Client: A tryptophan lies among the helical residues of this site, on a four helix bundle protein from unclassified Candidatus Omnitrophota.

The target sequence, possibly one domain of the protein, is: MDITKCKVNTALQLKQDHRFEVLDLWKKAIAYFNVISNVTQYFPEKNDSPLDQQVKESALSIPNNIARGTKSYSKEELNDSLDHAVESVASTISTLNIAREYNYLRGDLFDEVYREGKLLAKRIEIFKEQSNLNLN

The starting minibinder, 69 residues long, is: SSKAERRLVQSFIDFFSGPDLEEFTIEEIRSMLEIGDFLFNNFNIPDPKDREALRKLIEAFKKAIEEKQ

Computed backbone of the complex, before any changes:
């Protein structure tokens, strides 16, 4: 029994034991960013509202926080990074809802990216729960 | 922003540099290639070392796919 788990290399365990799950999650987060990037092409080009920049940055934070988690040395660091990834999904949805309220984004497109975002957040939470059960 | 893009590219290179591709399935390597191609073609990669590292990873993924077919 290792009682000095502060030296446990979570990143090595993820690469060896969960690499497919990490890859799949990262692929889905990047796919979501690509969808967000595509829908923001229709936002007005006027510089009075930087919503396209704001939503793209929050969407990019999702895969970046997942990636930060893969470099963790502890479950606590991994969980914190994954929580920030979920928060980034929420920020992306919130910014998209503002864009819908200003008529920058059609309601049907909002519903689609809202559903995809909620599914991504759920996948991140499931990965977090599974990692807590399977990592030392 | 270009900082967040650079961060993601560097994280990808770090995570997939050095692993023995023989231990991955062909479907896993195809997913790596898909991600790598997207980053290479769509993100700003101003550091030539990062751009070359990513290019080399992409070529390694392609070669590994051919060897597993």
């Amino acid at each position: 029994m290792d009682i000095t788990k502060c030296k446990v290399n979570t990143a090595l365990q993820l690469k060896q034991d969960h690499r497919f799950e990490v890859l799949d999650l990262w692929k889905k987060a990047i796919a979501y960013f690509n969808v967000i990037s595509n829908v923001t092409q229709y936002f007005p080009e006027k510089n009075d509202s930087p919503l396209d920049q704001q939503v793209k940055e929050s969407a990019l934070s999702i895969p970046n926080n997942i990636a930060r988690g893969t470099k963790s040395y502890s479950k606590e660091e991994l969980n914190d990074s994954l929580d920030h990834a979920v928060e980034s999904v929420a920020s992306t949805i919130s910014t998209l809802n503002i864009a819908r309220e200003y008529n920058y984004l059609r309601g049907d497109l909002f519903d689609e990216v809202y559903r995809e975002g909620k599914l991504l957040a759920k996948r991140i939470e499931i990965f977090k729960e599974q990692s807590n059960l399977n990592l030392n | 922003s270009s900082k967040a893009e650079r961060r993601l590219v560097q994280s990808f290179i770090d995570f997939f540099s050095g692993p023995d591709l023989e231990e991955f399935t062909i479907e896993e390597i195809r997913s790596m290639l898909e991600i790598g191609d997207f980053l290479f073609n769509n993100f700003n990669i101003p550091d030539p070392k990062d751009r070359e590292a990513l290019r080399k990873l992409i070529e390694a993924f392609k070669k590994a796919i051919e060897e597993k077919q």

How does it sit?

Consultant: All structures and outcomes here are computed, and none is measured. The binder's first helix crosses that tryptophan, target W26, while its second runs along target F20, L23, K27 and I30. Edits always refer to binder residues.

Client: What does E28R do, in the second helix?

Consultant: It ranks worse. Arginine lies against target F20 and L23 as glutamate does, but binder F15 loses target K15 and binder F24 loses target R19. A positive charge probably sits poorly so near R19. The starting sequence remains the working design.

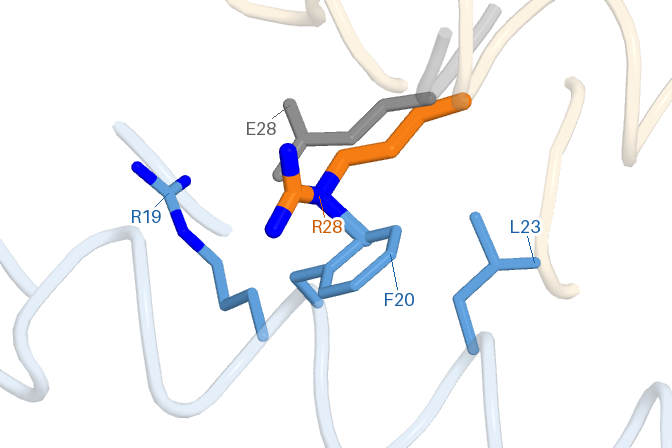
E28R beside target R19, F20 and L23, with the old side chain gray, the new one orange and target residues blue. Only one of the repeated predictions is pictured each time, with dashes for its possible hydrogen bonds; a bond that most other predictions lack is treated as absent in the text.

Client: And F12A, in the first helix?

Consultant: The modelled interaction gets stronger. Phenylalanine rests on target W26 and alanine hardly reaches it, yet binder F15, E34 and I35 gain contact with target L23, K27 and I30, respectively. Removing bulk may let both helices settle closer. F12A enters the working design.

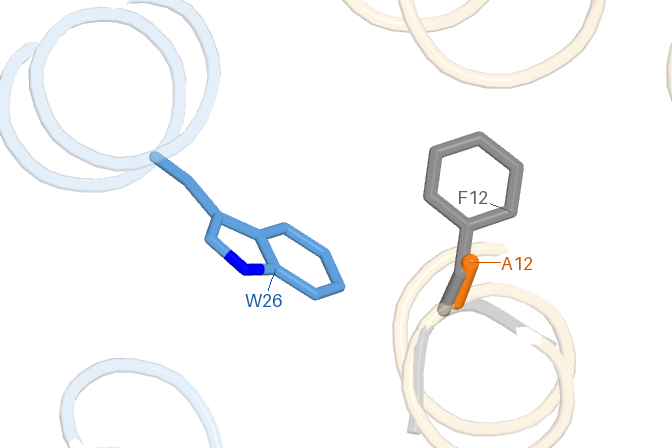
F12A next to target W26.

Client: How does F38M fare, in the second helix?

Consultant: It ranks far worse and is dropped. Phenylalanine covers target I30 and N34, whereas the methionine variant cannot be placed reliably. With these neighbours, a flexible chain may be a poor substitute for the ring.

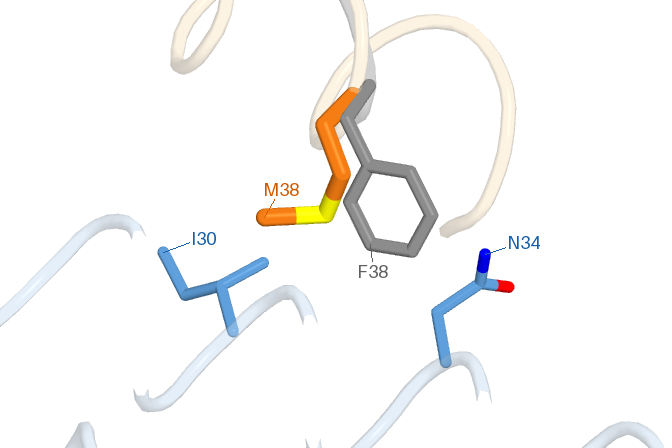
F38M near target I30 and N34, with the variant overlaid on the earlier pose.

Client: What about F24Y, in the loop between those helices?

Consultant: That is a better predicted binder, and the edit is kept. Either ring leans on target R19. New hydrogen bonds appear elsewhere: binder S11 to target K71, binder S31 to target K27, and binder E28 to the backbone of target F20. The hydroxyl may suit this polar edge, though the gains look indirect.

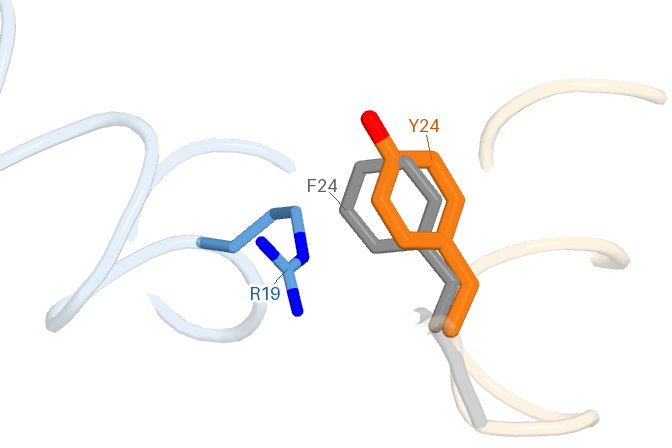
F24Y beside target R19.

Client: What comes of A4I+L8A+A12I, all in the first helix?

Consultant: The variant ranks far worse, with no dependable pose. In the working design, binder A4 touches target L60, binder L8 nestles among target W26, I30, P63 and N64, and binder A12 skims W26. Shrinking the leucine could leave a hollow and the isoleucines could crowd, but their effects cannot be separated. None is kept.

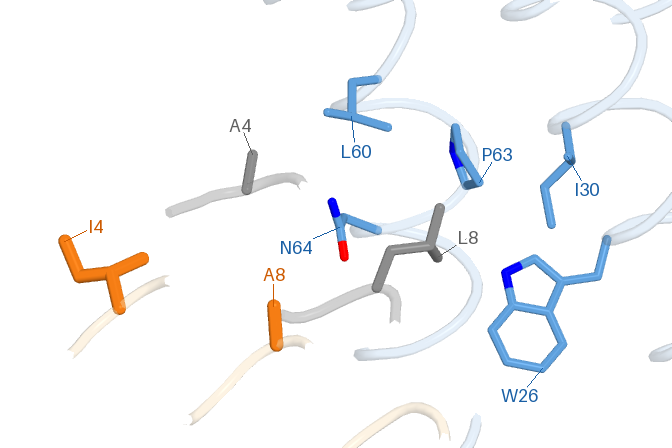
L8A and A4I near target W26, I30, L60, P63 and N64, with the variant overlaid on the earlier pose.

Client: And P19R, in the loop?

Consultant: It is a poorer predicted binder, so proline stays. Proline only brushes target K15, while arginine brings a like charge close to it, suggesting repulsion. Binder D14 gains a salt bridge to target K71, but the hydrogen bonds from binder S11 and E28 disappear.

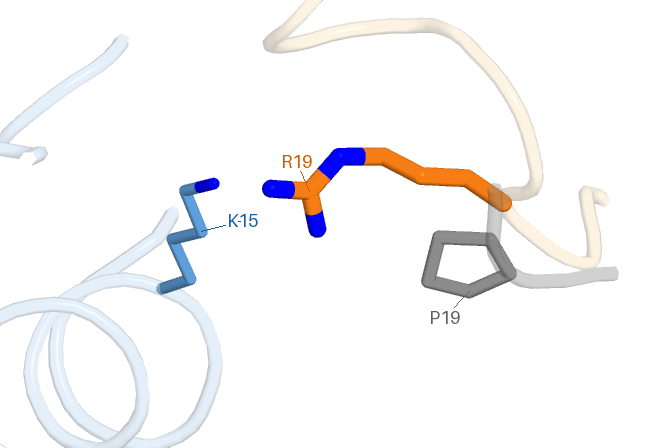
P19R beside target K15.

Client: Where does E27L land, in the second helix?

Consultant: It ranks about the same and is not adopted. Glutamate and leucine both merely graze target F20, so the added hydrophobic surface seems to find little to cover.

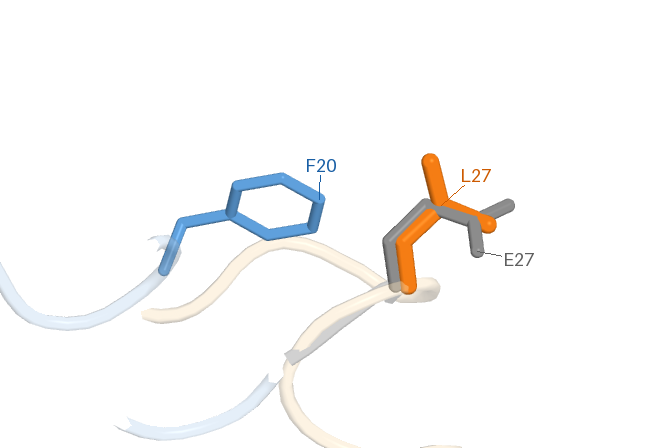
E27L near target F20.

Client: What happens with F15Y, in the first helix?

Consultant: The modelled interaction is essentially unchanged. Tyrosine preserves the ring's contacts with target K15, V22, L23 and W26, and also reaches T70. There seems to be room for a hydroxyl but no reward for it, and phenylalanine stays.

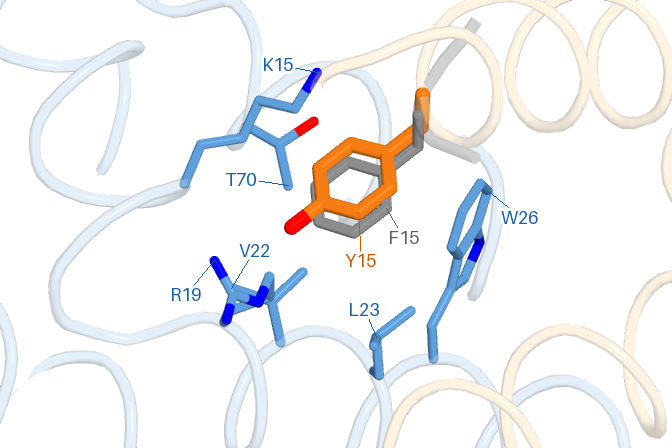
F15Y among target K15, R19, V22, L23, W26 and T70.

Client: And F15V?

Consultant: The modelled interaction gets much weaker, so the edit is discarded. Valine touches target L12 and W26 but gives up K15, V22 and L23, and binder S11 comes off W26. A short, branched side chain apparently cannot span the surface that an aromatic ring covers.

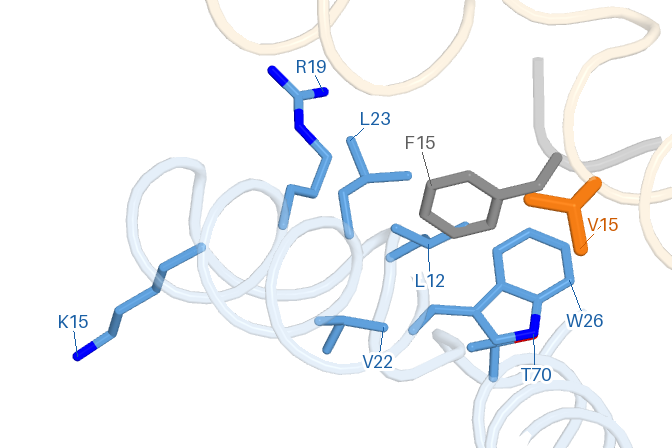
F15V among target L12, K15, R19, V22, L23, W26 and T70.

Client: How about L8I, in the same helix?

Consultant: It ranks far worse, and leucine stays. Isoleucine still meets target P63 and N64 and picks up L60, but loses W26, I30 and the backbone hydrogen bond to N64. The two side chains are isomers, so shape is the likely cause: branching next to the backbone puts the bulk in a different place.

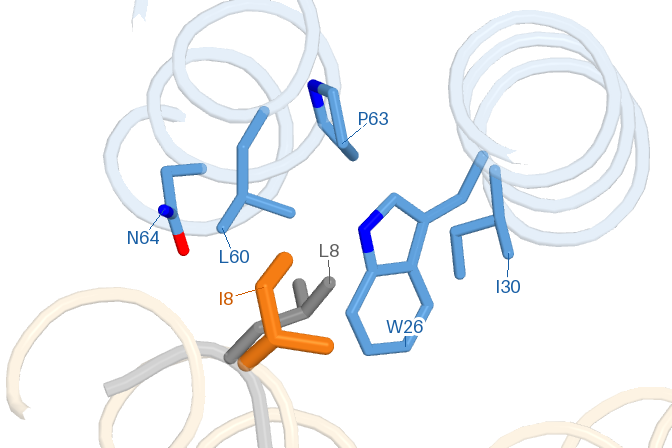
L8I among target W26, I30, L60, P63 and N64.

Client: What does A4M do, near the start of that helix?

Consultant: It gives a much poorer predicted binder and is not kept. Alanine touches target L60, with a backbone hydrogen bond to target N64. Methionine retains L60 and stretches to target Q53, K56 and E57, but that bond goes, as does binder R7's contact with N64. In this setting the longer chain may displace the helix.

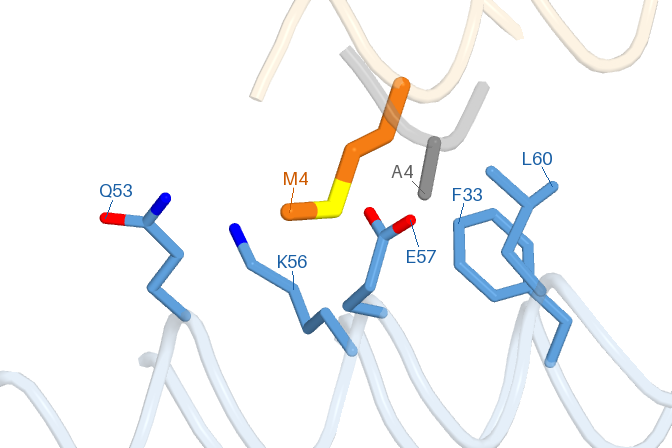
A4M near target F33, Q53, K56, E57 and L60, with the old binder overlaid on the new pose.

Client: And F16Y+E28Y+I35E, across both helices?

Consultant: This ranks far worse and yields no trustworthy placement, so all are dropped. Binder F16 only skims target L23 and W26, but binder E28 by now has a salt bridge to target R19, and binder I35 lies against target K27 and I30. Losing that bridge or putting charge beside I30 could hurt, though neither is isolated.

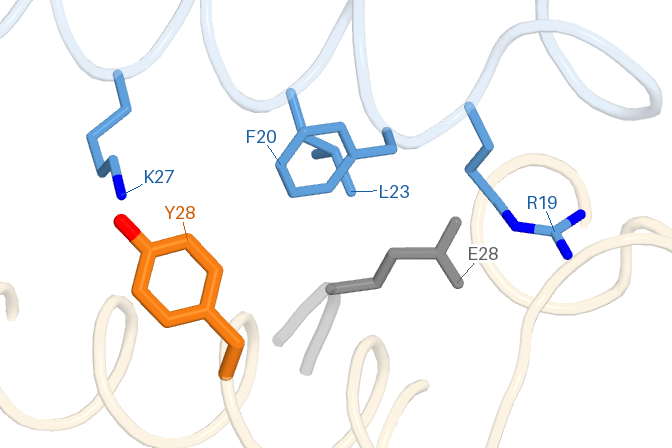
E28Y near target R19, F20, L23 and K27, with the variant overlaid on the earlier pose.

Client: What about S17D, at the end of the first helix?

Consultant: The modelled interaction gets far weaker, and serine stays. Serine has only a glancing contact with target K15, and aspartate has no consistent partner. Binder E5 leaves target L60, and the hydrogen bonds from binder S11 and E28 vanish. The local contacts do not explain so large an effect.

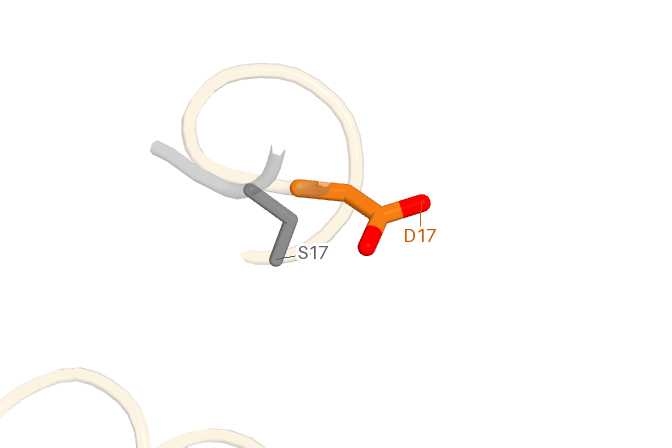
S17D, with no target residue close enough to be drawn.

Client: How does F15L+E23A+I35F fare?

Consultant: It is a far poorer predicted binder, with no reliable pose, and is set aside. It replaces the ring against target W26, the loop residue whose backbone bonds to target R19, and the isoleucine against target K27 and I30. Losing the ring would fit the valine result, but the other edits may share the blame.

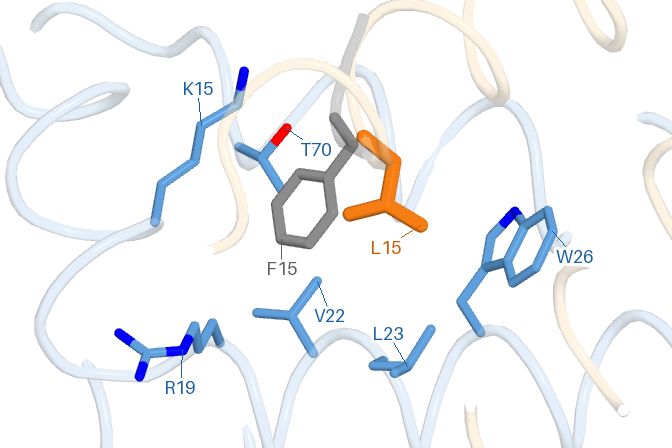
F15L among target K15, R19, V22, L23, W26 and T70.

Client: And A12M?

Consultant: It ranks far worse, so alanine stays. Methionine restores solid contact with target W26, but binder F15 loses target L23 and binder R7 loses target N64. As with phenylalanine here, bulk may prop the helix away from its other partners.

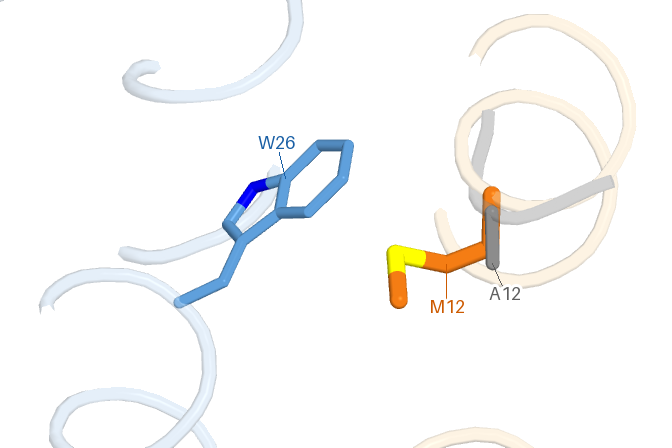
A12M next to target W26.

Client: What does S31N change, in the second helix?

Consultant: The ranking holds about level, and serine is retained. Asparagine keeps the hydrogen bond to target K27 and also rests against it, while binder E28 loses its bond to the backbone of target F20. The gain and loss may cancel.

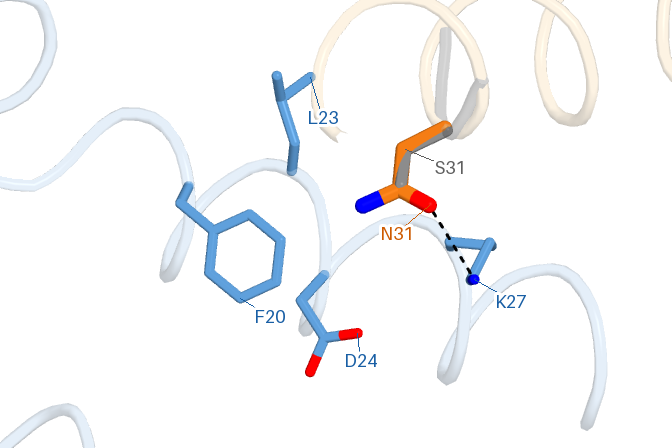
S31N near target F20, L23, D24 and K27.

Client: What comes of A4M+S31V+F38M?

Consultant: The modelled interaction gets stronger, and all of these edits join the working design. Binder M4 now meets target E57, L60 and S61 while keeping the backbone bond to N64. Binder V31 trades serine's hydrogen bond for packing against target F20, L23 and K27. Binder M38 leaves target F33 and N34 for K27 and A31, still touching I30, which binder L39 and F43 now reach too.

Each methionine ranks far worse alone, so the edits appear to depend on their surroundings, perhaps through a slightly different seating of the helices. S31V has no variant of its own and cannot take sole credit.

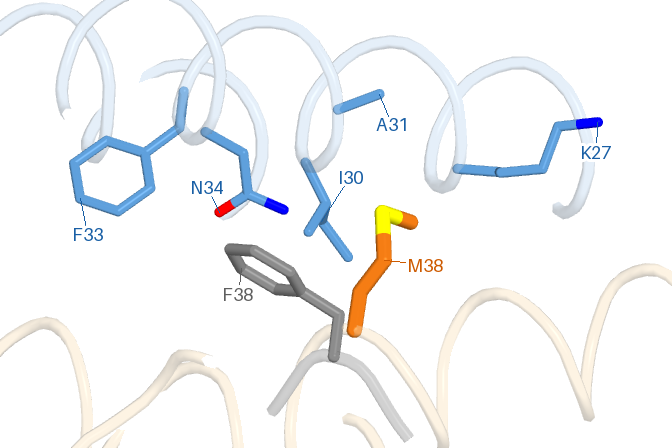
F38M among target K27, I30, A31, F33 and N34.

Client: Which design is best overall?

Consultant: That one, carrying A4M+F12A+F24Y+S31V+F38M. It ranks far better than the start, and its interface is predicted with confidence.

Its sequence is: SSKMERRLVQSAIDFFSGPDLEEYTIEEIRVMLEIGDMLFNNFNIPDPKDREALRKLIEAFKKAIEEKQ

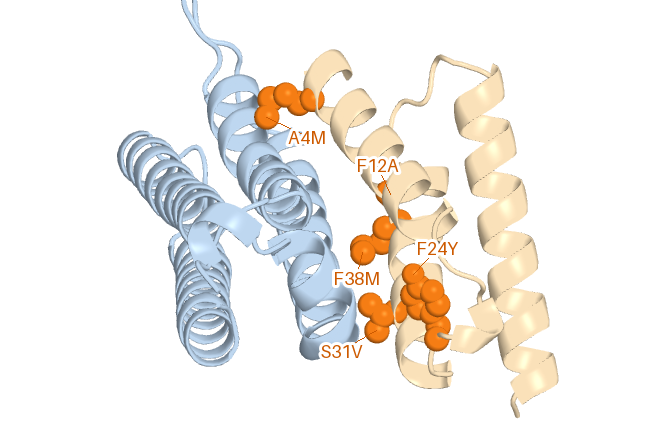
The final complex, with the target pale blue, the binder pale orange and side chains that differ from the start as orange spheres.

Client: So what does this target want from a binder?

Consultant: The predictions favor well-fitted hydrophobic cover around target W26, L23 and I30. On the binder, that means leucine at 8, phenylalanine or tyrosine at 15, and a small alanine at 12. They favor binder Y24 and E28 facing target R19, and the best design retains binder E34's salt bridge to target K27, with binder I35 alongside. Binder M4, V31 and M38 are favored as a set.

They disfavor isoleucine at binder position 8, valine at 15, bulk at 12, aspartate at 17, either methionine edit alone, and arginine at 19 or 28, near the target's positive K15 and R19. Extra contact at an edited residue is a poor guide unless the rest of the interface stays seated.